# Fitting a nanobody to a ClpX-type ZB domain

How do you cover an oily protein surface when it also carries acidic side chains and an exposed strand edge that needs hydrogen-bond partners? That was the problem posed by this site on a ClpX-type ZB domain-containing protein from Planctomycetota. All structures and binding outcomes here were computed, not measured.

Target: MRKPGCNEDNVQMTDVMCDFCMQEWTETRPMVEGHQGSCICGDCLAAAYRVLVMVESAVPETPSKCVLCLELRSEPSWHMPAQPGTLPSGKDAPHACRRCVRQSAAVLQKVTEFGWRKPTA

Starting nanobody: EVQLVESGGRLVRTGGSLRLSCAASGFTPGLREVGWFRQAPGKEREVVAAINLGDGSTWHADSVKGRFTISRDNAKNTVYLQMNSLKPEDTAVYYCAARFLITLHEDSYHYWGQGTQVTVSS

Predicted starting complex, target first:
């Protein structure tokens, strides 16, 4: 996501945040960008991968919208766990679908400069 | 701030050749890809060619394959579009664009140049 006040015609590296943990892009916090400026950082991606790819999750009864592809997905999806002292919003938390998590992990691991790797059991 | 500056657009005859340049200036650490786009009057902007700055791999749209070649000069921090066998349908404003994020989508670019006009006469 972009910080408030970002100029969409001239996006700077410092305007970019993870949609899930709300932390900024840095040279040590790699991100994968989806549609409309959506982003998942390496730490959130590892957490989502562990839940969605390494463990068989039940198919949800209602589809959720993936912020990375903007599609309504009827497959398992991941959202940030509630944090002490941070409001779970009164709205649905942002979700990442399993397909986008697999794709994001594949592209991020190929960029060796960050040293990011898929989680292991 | 990253700035992209295109140059080289002009009027040329059908069958002619032209080379466009895209120079990147400012702080450019982490640029991953540069693409050339074009927009003809009354049409949507379309990708023409792209180059990955990490491994040097290139991609060209089918409409220009064999006629246009994207390349870079490592020493000058500049990307080129060599355009051969130009046709009237190549008439457009040509833009260079760059991205600094790893992306799931080919059309997600963060920095855009001002554009340079290419006109191909009959």
């Amino acid at each position: 996501m972009r910080k408030p006040g970002c100029n969409e015609d001239n996006v700077q590296m410092t305007d970019v945040m993870c949609d899930f943990c709300m932390q900024e892009w840095t040279e040590t916090r790699p991100m994968v960008e989806g549609h409309q400026g959506s982003c998942i950082c390496g730490d959130c991606l590892a957490a989502a991968y562990r839940v969605l790819v390494m463990v068989e999750s039940a198919v949800p009864e209602t589809p959720s919208k993936c912020v990375l592809c903007l599609e309504l997905r009827s497959e398992p999806s991941w959202h940030m766990p509630a944090q002490p002292g941070t409001l779970p919003s009164g709205k649905d938390a942002p979700h990442a679908c399993r397909r986008c998590v697999r794709q994001s992990a594949a592209v991020l691991q190929k960029v060796t400069e960050f040293g990011w790797r898929k989680p292991t059991a | 701030e990253v700035q992209l500056v295109e140059s080289g657009g002009r009027l040329v005859r059908t069958g002619g050749s032209l080379r466009l340049s895209c120079a990147a200036s400012g702080f450019t650490p982490g640029l991953r890809e540069v693409g050339w786009f074009r927009q003809a009057p009354g049409k949507e902007r379309e990708v023409v060619a792209a180059i990955n700055l990490g491994d040097g791999s290139t991609w060209h749209a089918d409409s220009v394959k064999g006629r246009f070649t994207i390349s870079r000069d490592n020493a000058k921090n500049t990307v080129y579009l060599q355009m051969n066998s130009l046709k009237p349908e190549d008439t457009a404003v040509y833009y260079c664009a760059a991205r600094f994020l790893i992306t799931l989508h080919e059309d997600s670019y963060h920095y855009w140049g001002q554009g340079t006009q290419v006109t191909v006469s009959s």

Numbering is sequential along each chain and follows no antibody scheme.

## The acidic residues and the central strand

Summary for H110E: predicted binding went down. The binder's His110, in CDR3, had hydrogen-bonded to target Glu33, a strand residue. Glutamate lost that bond and put a second negative charge beside Glu33, probably turning an attraction into a repulsion.

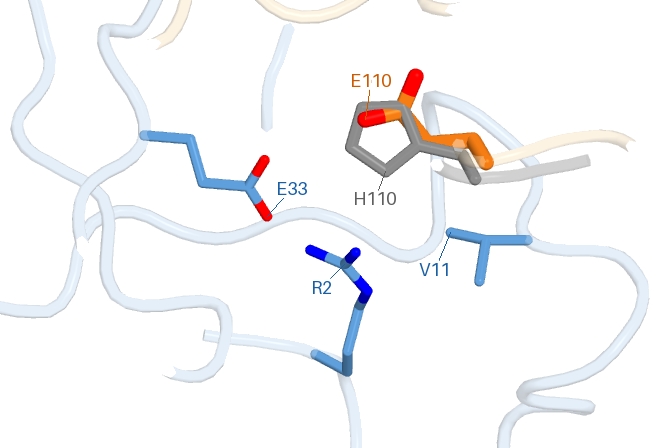
H110E near target Arg2, Val11 and Glu33, with the old side chain gray, the new one orange and target residues blue. In every panel, a dashed line is a polar contact in that particular model; the discussion ignores those that don't recur across predictions.

Taken on its own, R32W appeared to strongly disfavor predicted binding. Arg32, in the binder's CDR1, had formed a salt bridge with target Glu113 while resting against Phe114. Tryptophan cannot supply that charge, a plausible cause of the drop, although its placement was too uncertain to interpret.

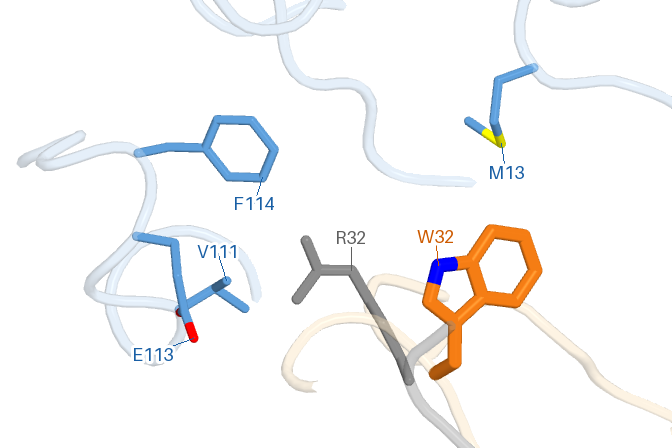
R32W with target Met13, Val111, Glu113 and Phe114.

Introducing L104R gave a large decline in predicted binding. The binder's CDR3 residue Leu104 had nestled against target Val32 and Gln103, its backbone hydrogen-bonded to that of Glu33. Arginine could not be placed reliably. A long, charged side chain presumably suited this close packing poorly.

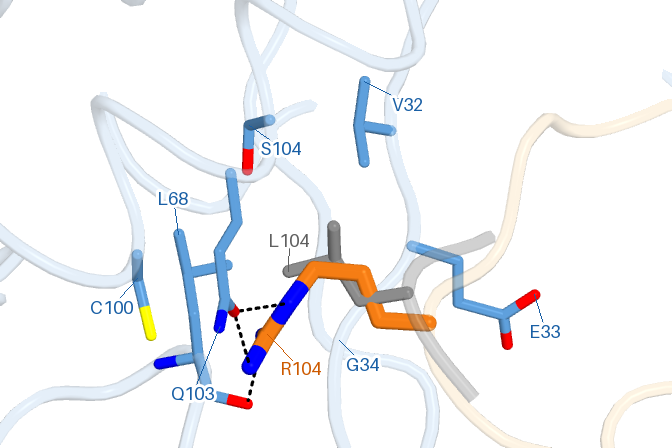
L104R among target Val32, Glu33, Cys100, Gln103 and Ser104.

With L101I, the binder was predicted to rank below the best design so far, still the starting sequence. In CDR3, Leu101 had touched target Val16, Trp25 and Glu33. Isoleucine gave up Trp25 and added Met13, Met31 and Val32, while binder Ser108 lost its hydrogen bond to target Glu33. Branching closer to the backbone may have disturbed the fit, even though the side chain reached more neighbors.

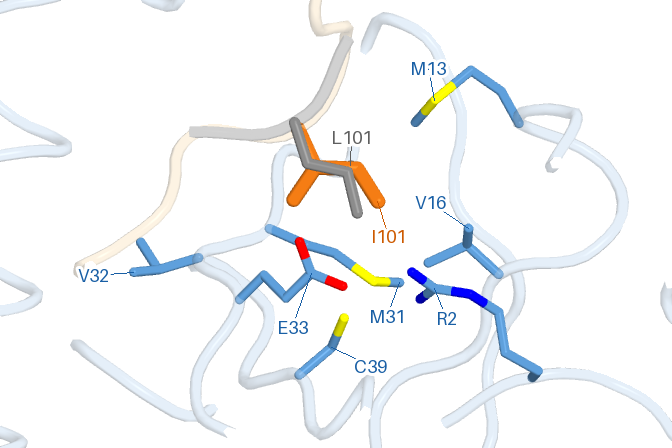
L101I with target Met13, Val16, Met31, Val32 and Glu33.

For H110V, the direction of predicted binding was downward. Valine's position was uncertain, but its side chain cannot reproduce the hydrogen bond from binder His110 to target Glu33. Since an uncharged replacement also fell short, histidine probably contributed something beyond avoiding repulsion.

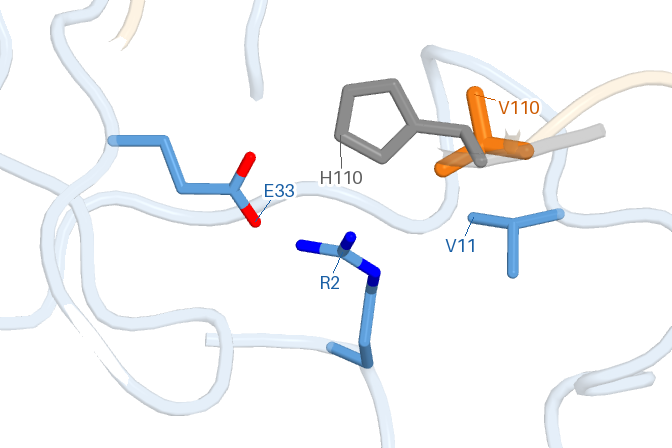
H110V beside target Arg2, Val11 and Glu33.

## The helical patch and the N-terminal loop

By itself, I102S appeared to weaken modelled binding. Ile102, in the binder's CDR3, had sat against a hydrophobic cluster of target Val107, Leu108, Val111 and Phe114. Serine kept the backbone bond to target Glu33 and added a hydrogen bond to the Met31 backbone, but left the cluster uncovered. Binder Leu101 also lost target Val16, and binder Ser108 lost its bond to Glu33. The new polar contact apparently could not make up for these losses.

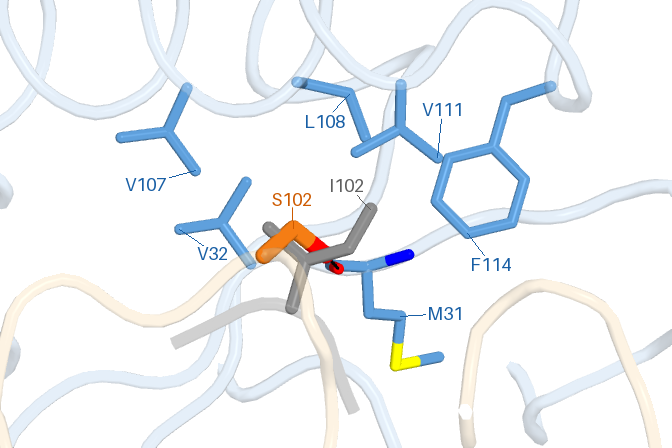
I102S with target Met31, Val107, Leu108, Val111 and Phe114.

Introducing Y111L improved predicted binding, and this change was carried forward. The binder's Tyr111, at the end of CDR3, had only grazed target Asn10, Val11, Gln12 and Met13. Leucine brushed the same stretch, apart from Met13. A smaller side chain may have sat more comfortably there, but these faint contacts do not explain the gain.

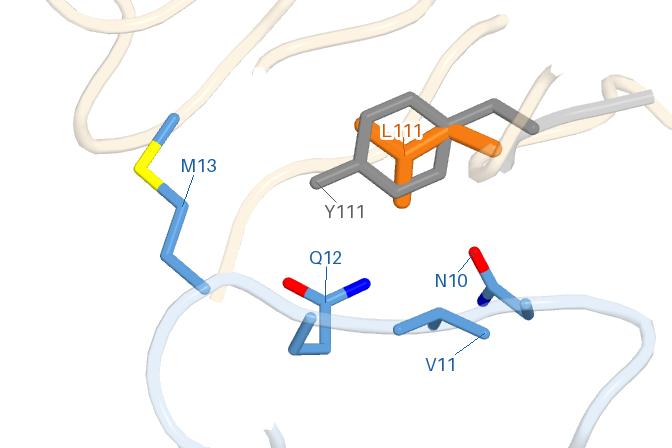
Y111L alongside target Asn10, Val11, Gln12 and Met13.

With I102L, predicted binding was about level with the best design so far, which now carried Y111L. Leucine preserved the backbone bond to target Glu33 and covered Val107, Leu108, Val111 and Phe114, though it no longer reached Val32. The patch seemed to accept either branching pattern. Isoleucine stayed.

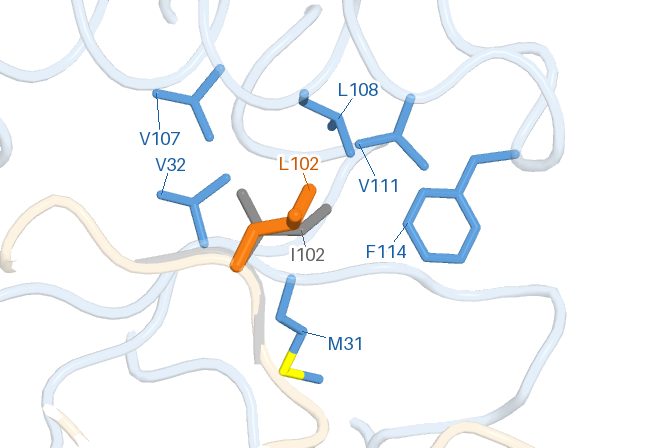
I102L against target Val32, Val107, Leu108, Val111 and Phe114.

Summary for I102V: essentially no shift in predicted binding, so the change was not kept. The shorter valine lost target Phe114 but retained the other hydrophobic contacts, and its backbone bonded to both Met31 and Glu33. Elsewhere, binder Arg32, Phe100 and His110 picked up target Phe114, Trp25 and Val11, respectively. Those adjustments may have offset the missing carbon.

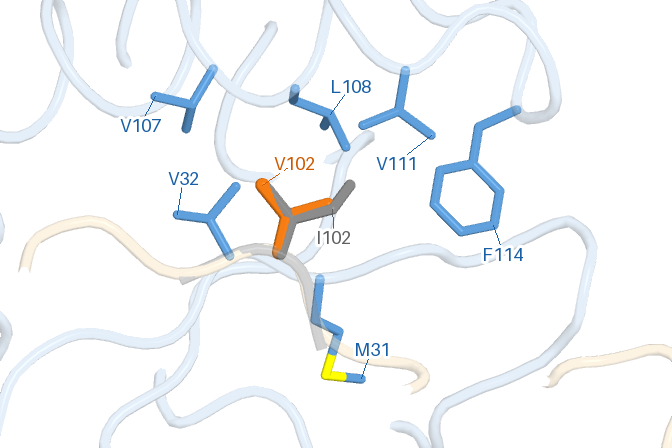
I102V with target Met31, Val32, Val107, Val111 and Phe114.

## The surface around target Met13

Taken alone, F27N appeared neutral for predicted binding and was not adopted. Phe27, in the binder's CDR1, had leaned on target Met13 and Glu27, whereas asparagine made no lasting contact. Binder Ile102 also slipped away from target Leu108. That the ring could go at so little cost suggested its contacts were peripheral.

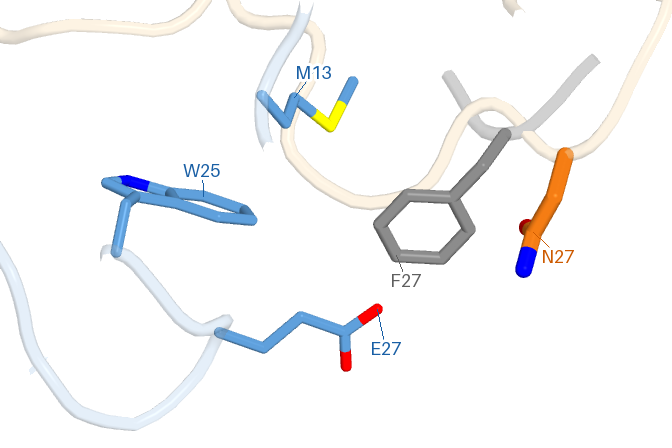
F27N near target Met13, Trp25 and Glu27.

Introducing F100I brought an improvement in predicted binding, and it joined Y111L in the best design so far. The binder's CDR3 residue Phe100 had contacted target Val11, Gln12, Met13 and Val16, and isoleucine kept all but Val16. Around it, binder Glu1 gained a hydrogen bond to target Asn10, binder Leu101 reached Met13, and binder Arg32 traded target Val111 for Phe114. Binder Ile102 lost target Leu108. The more compact side chain may have let neighboring residues settle better against the target.

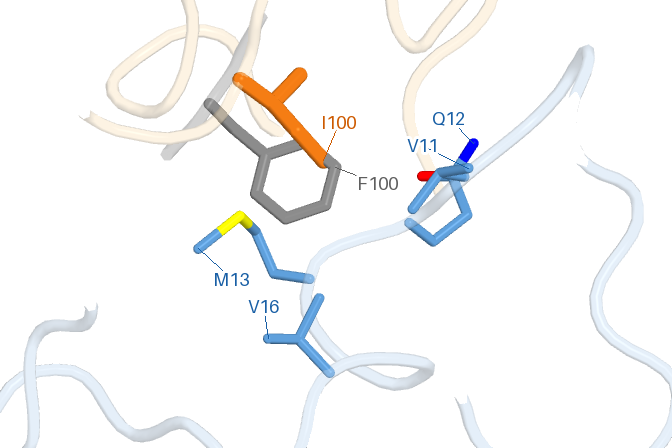
F100I with target Val11, Gln12, Met13 and Val16.

With F27Y, the binder was predicted to rank alongside the best design so far. By then, binder Phe27 only skimmed target Glu27. Tyrosine, with its added hydroxyl, hydrogen-bonded to that residue. Binder Asp107 also gained a bond to target His35, while binder Glu1 lost its bond to Asn10. Surface hydrogen bonds compete with water, which may be why the exchange yielded no net benefit. Phenylalanine remained.

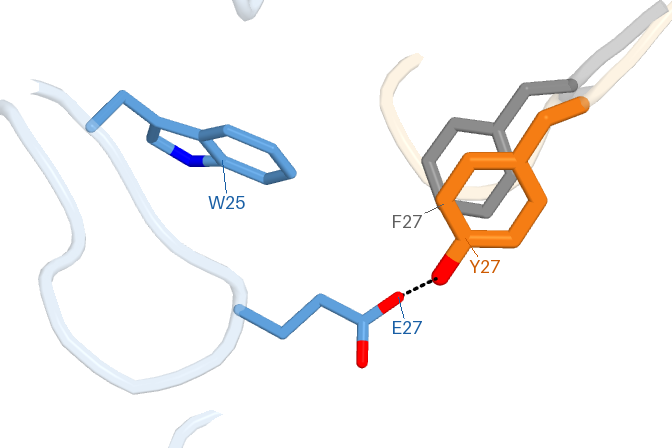
F27Y beside target Trp25 and Glu27.

## The CDR3 contacts around target Glu33

For L101F, predicted binding moved downward. Binder Leu101 had spanned target Met13, Val16 and Glu33, and phenylalanine exchanged Glu33 for Val11. Meanwhile, binder Ile100 and His110 both lost their packing against Val11, and binder Arg32 lost target Phe114. A new bond from binder Asp107 to target His35 did not rescue the variant. The ring may have displaced its neighbors. Together with L101I, this suggested that the position needed leucine's shape as well as its hydrophobicity.

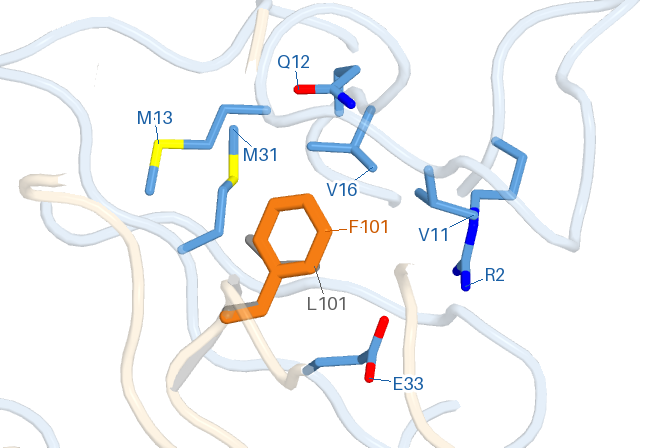
L101F among target Val11, Met13, Val16 and Glu33.

On its own, H110W appeared to reduce predicted binding sharply. Binder His110 had made backbone hydrogen bonds with target Asn10 and Val11, lain against Val11 and Glu33, and hydrogen-bonded to Glu33. Tryptophan held no stable contact, and binder Glu1, Ile100 and Thr103 lost contacts with target Asn10, Val11 and Glu33, respectively. Binder Phe27 reached target Trp25 and Glu27, and binder Ile102 regained Leu108, but these did not compensate. The larger ring probably could not fit where histidine had linked the target's loop and strand.

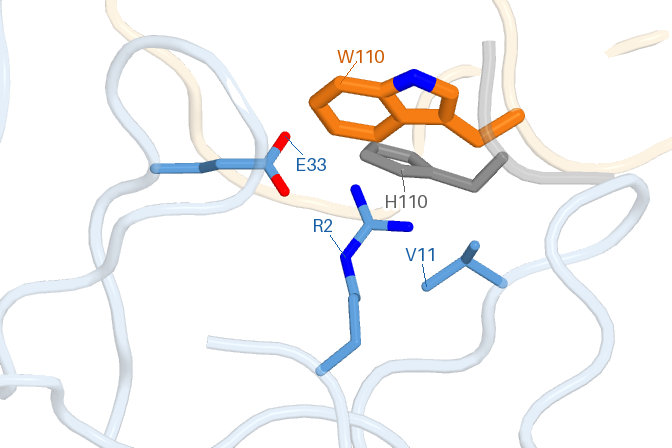
H110W near target Arg2, Val11 and Glu33.

Introducing I102L into the F100I/Y111L design produced no appreciable shift in predicted binding. Leucine kept isoleucine's backbone bond to target Glu33 and its contacts with Val107, Val111 and Phe114, and added Leu108. Binder Asp107 also touched and hydrogen-bonded to target His35. As before, the two side chains seemed interchangeable, despite the extra contacts, and isoleucine was retained.

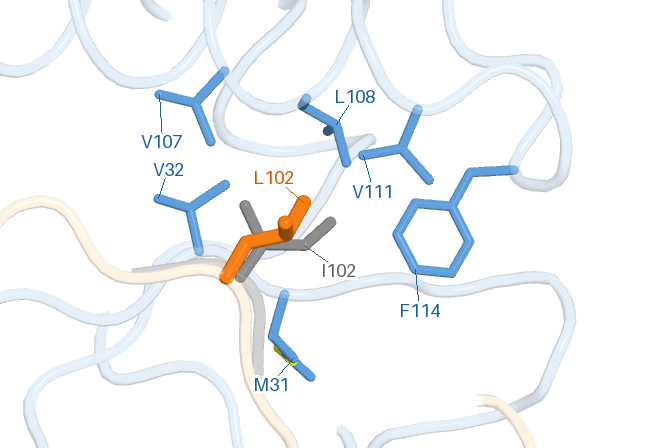
I102L with target Val107, Leu108, Val111 and Phe114.

## The interface as a whole

The best design overall was F100I/Y111L. It was predicted to bind far better than the starting nanobody, and its interface was modelled with confidence.

Final sequence: EVQLVESGGRLVRTGGSLRLSCAASGFTPGLREVGWFRQAPGKEREVVAAINLGDGSTWHADSVKGRFTISRDNAKNTVYLQMNSLKPEDTAVYYCAARILITLHEDSYHLWGQGTQVTVSS

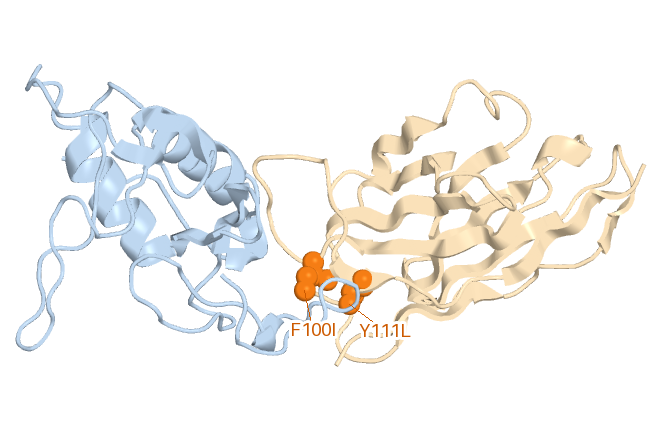
The final complex, with the target pale blue, the binder pale orange and the F100I/Y111L side chains as orange spheres.

The predictions favored a CDR3 that paired its backbone with target Glu33 through binder positions 102 and 104, with aliphatic side chains around those bonds. Position 102 accepted isoleucine, leucine or valine against the helical patch, while leucine beat the alternatives tried at 101 and 104. At binder positions 100 and 111, isoleucine and leucine were preferred to the original aromatic rings.

Among the binder's polar residues, the predictions favored His110, linking target Glu33 to the N-terminal loop, and Arg32, paired with target Glu113. Binder position 27 tolerated both replacements tried. The changes to avoid were an acid beside target Glu33, serine against the hydrophobic patch, arginine at binder position 104, and bulky rings at binder positions 32, 101 or 110. Even modest hydrophobic replacements, isoleucine at 101 or valine at 110, lowered predicted binding, so those positions appeared to need a close match in both shape and chemistry.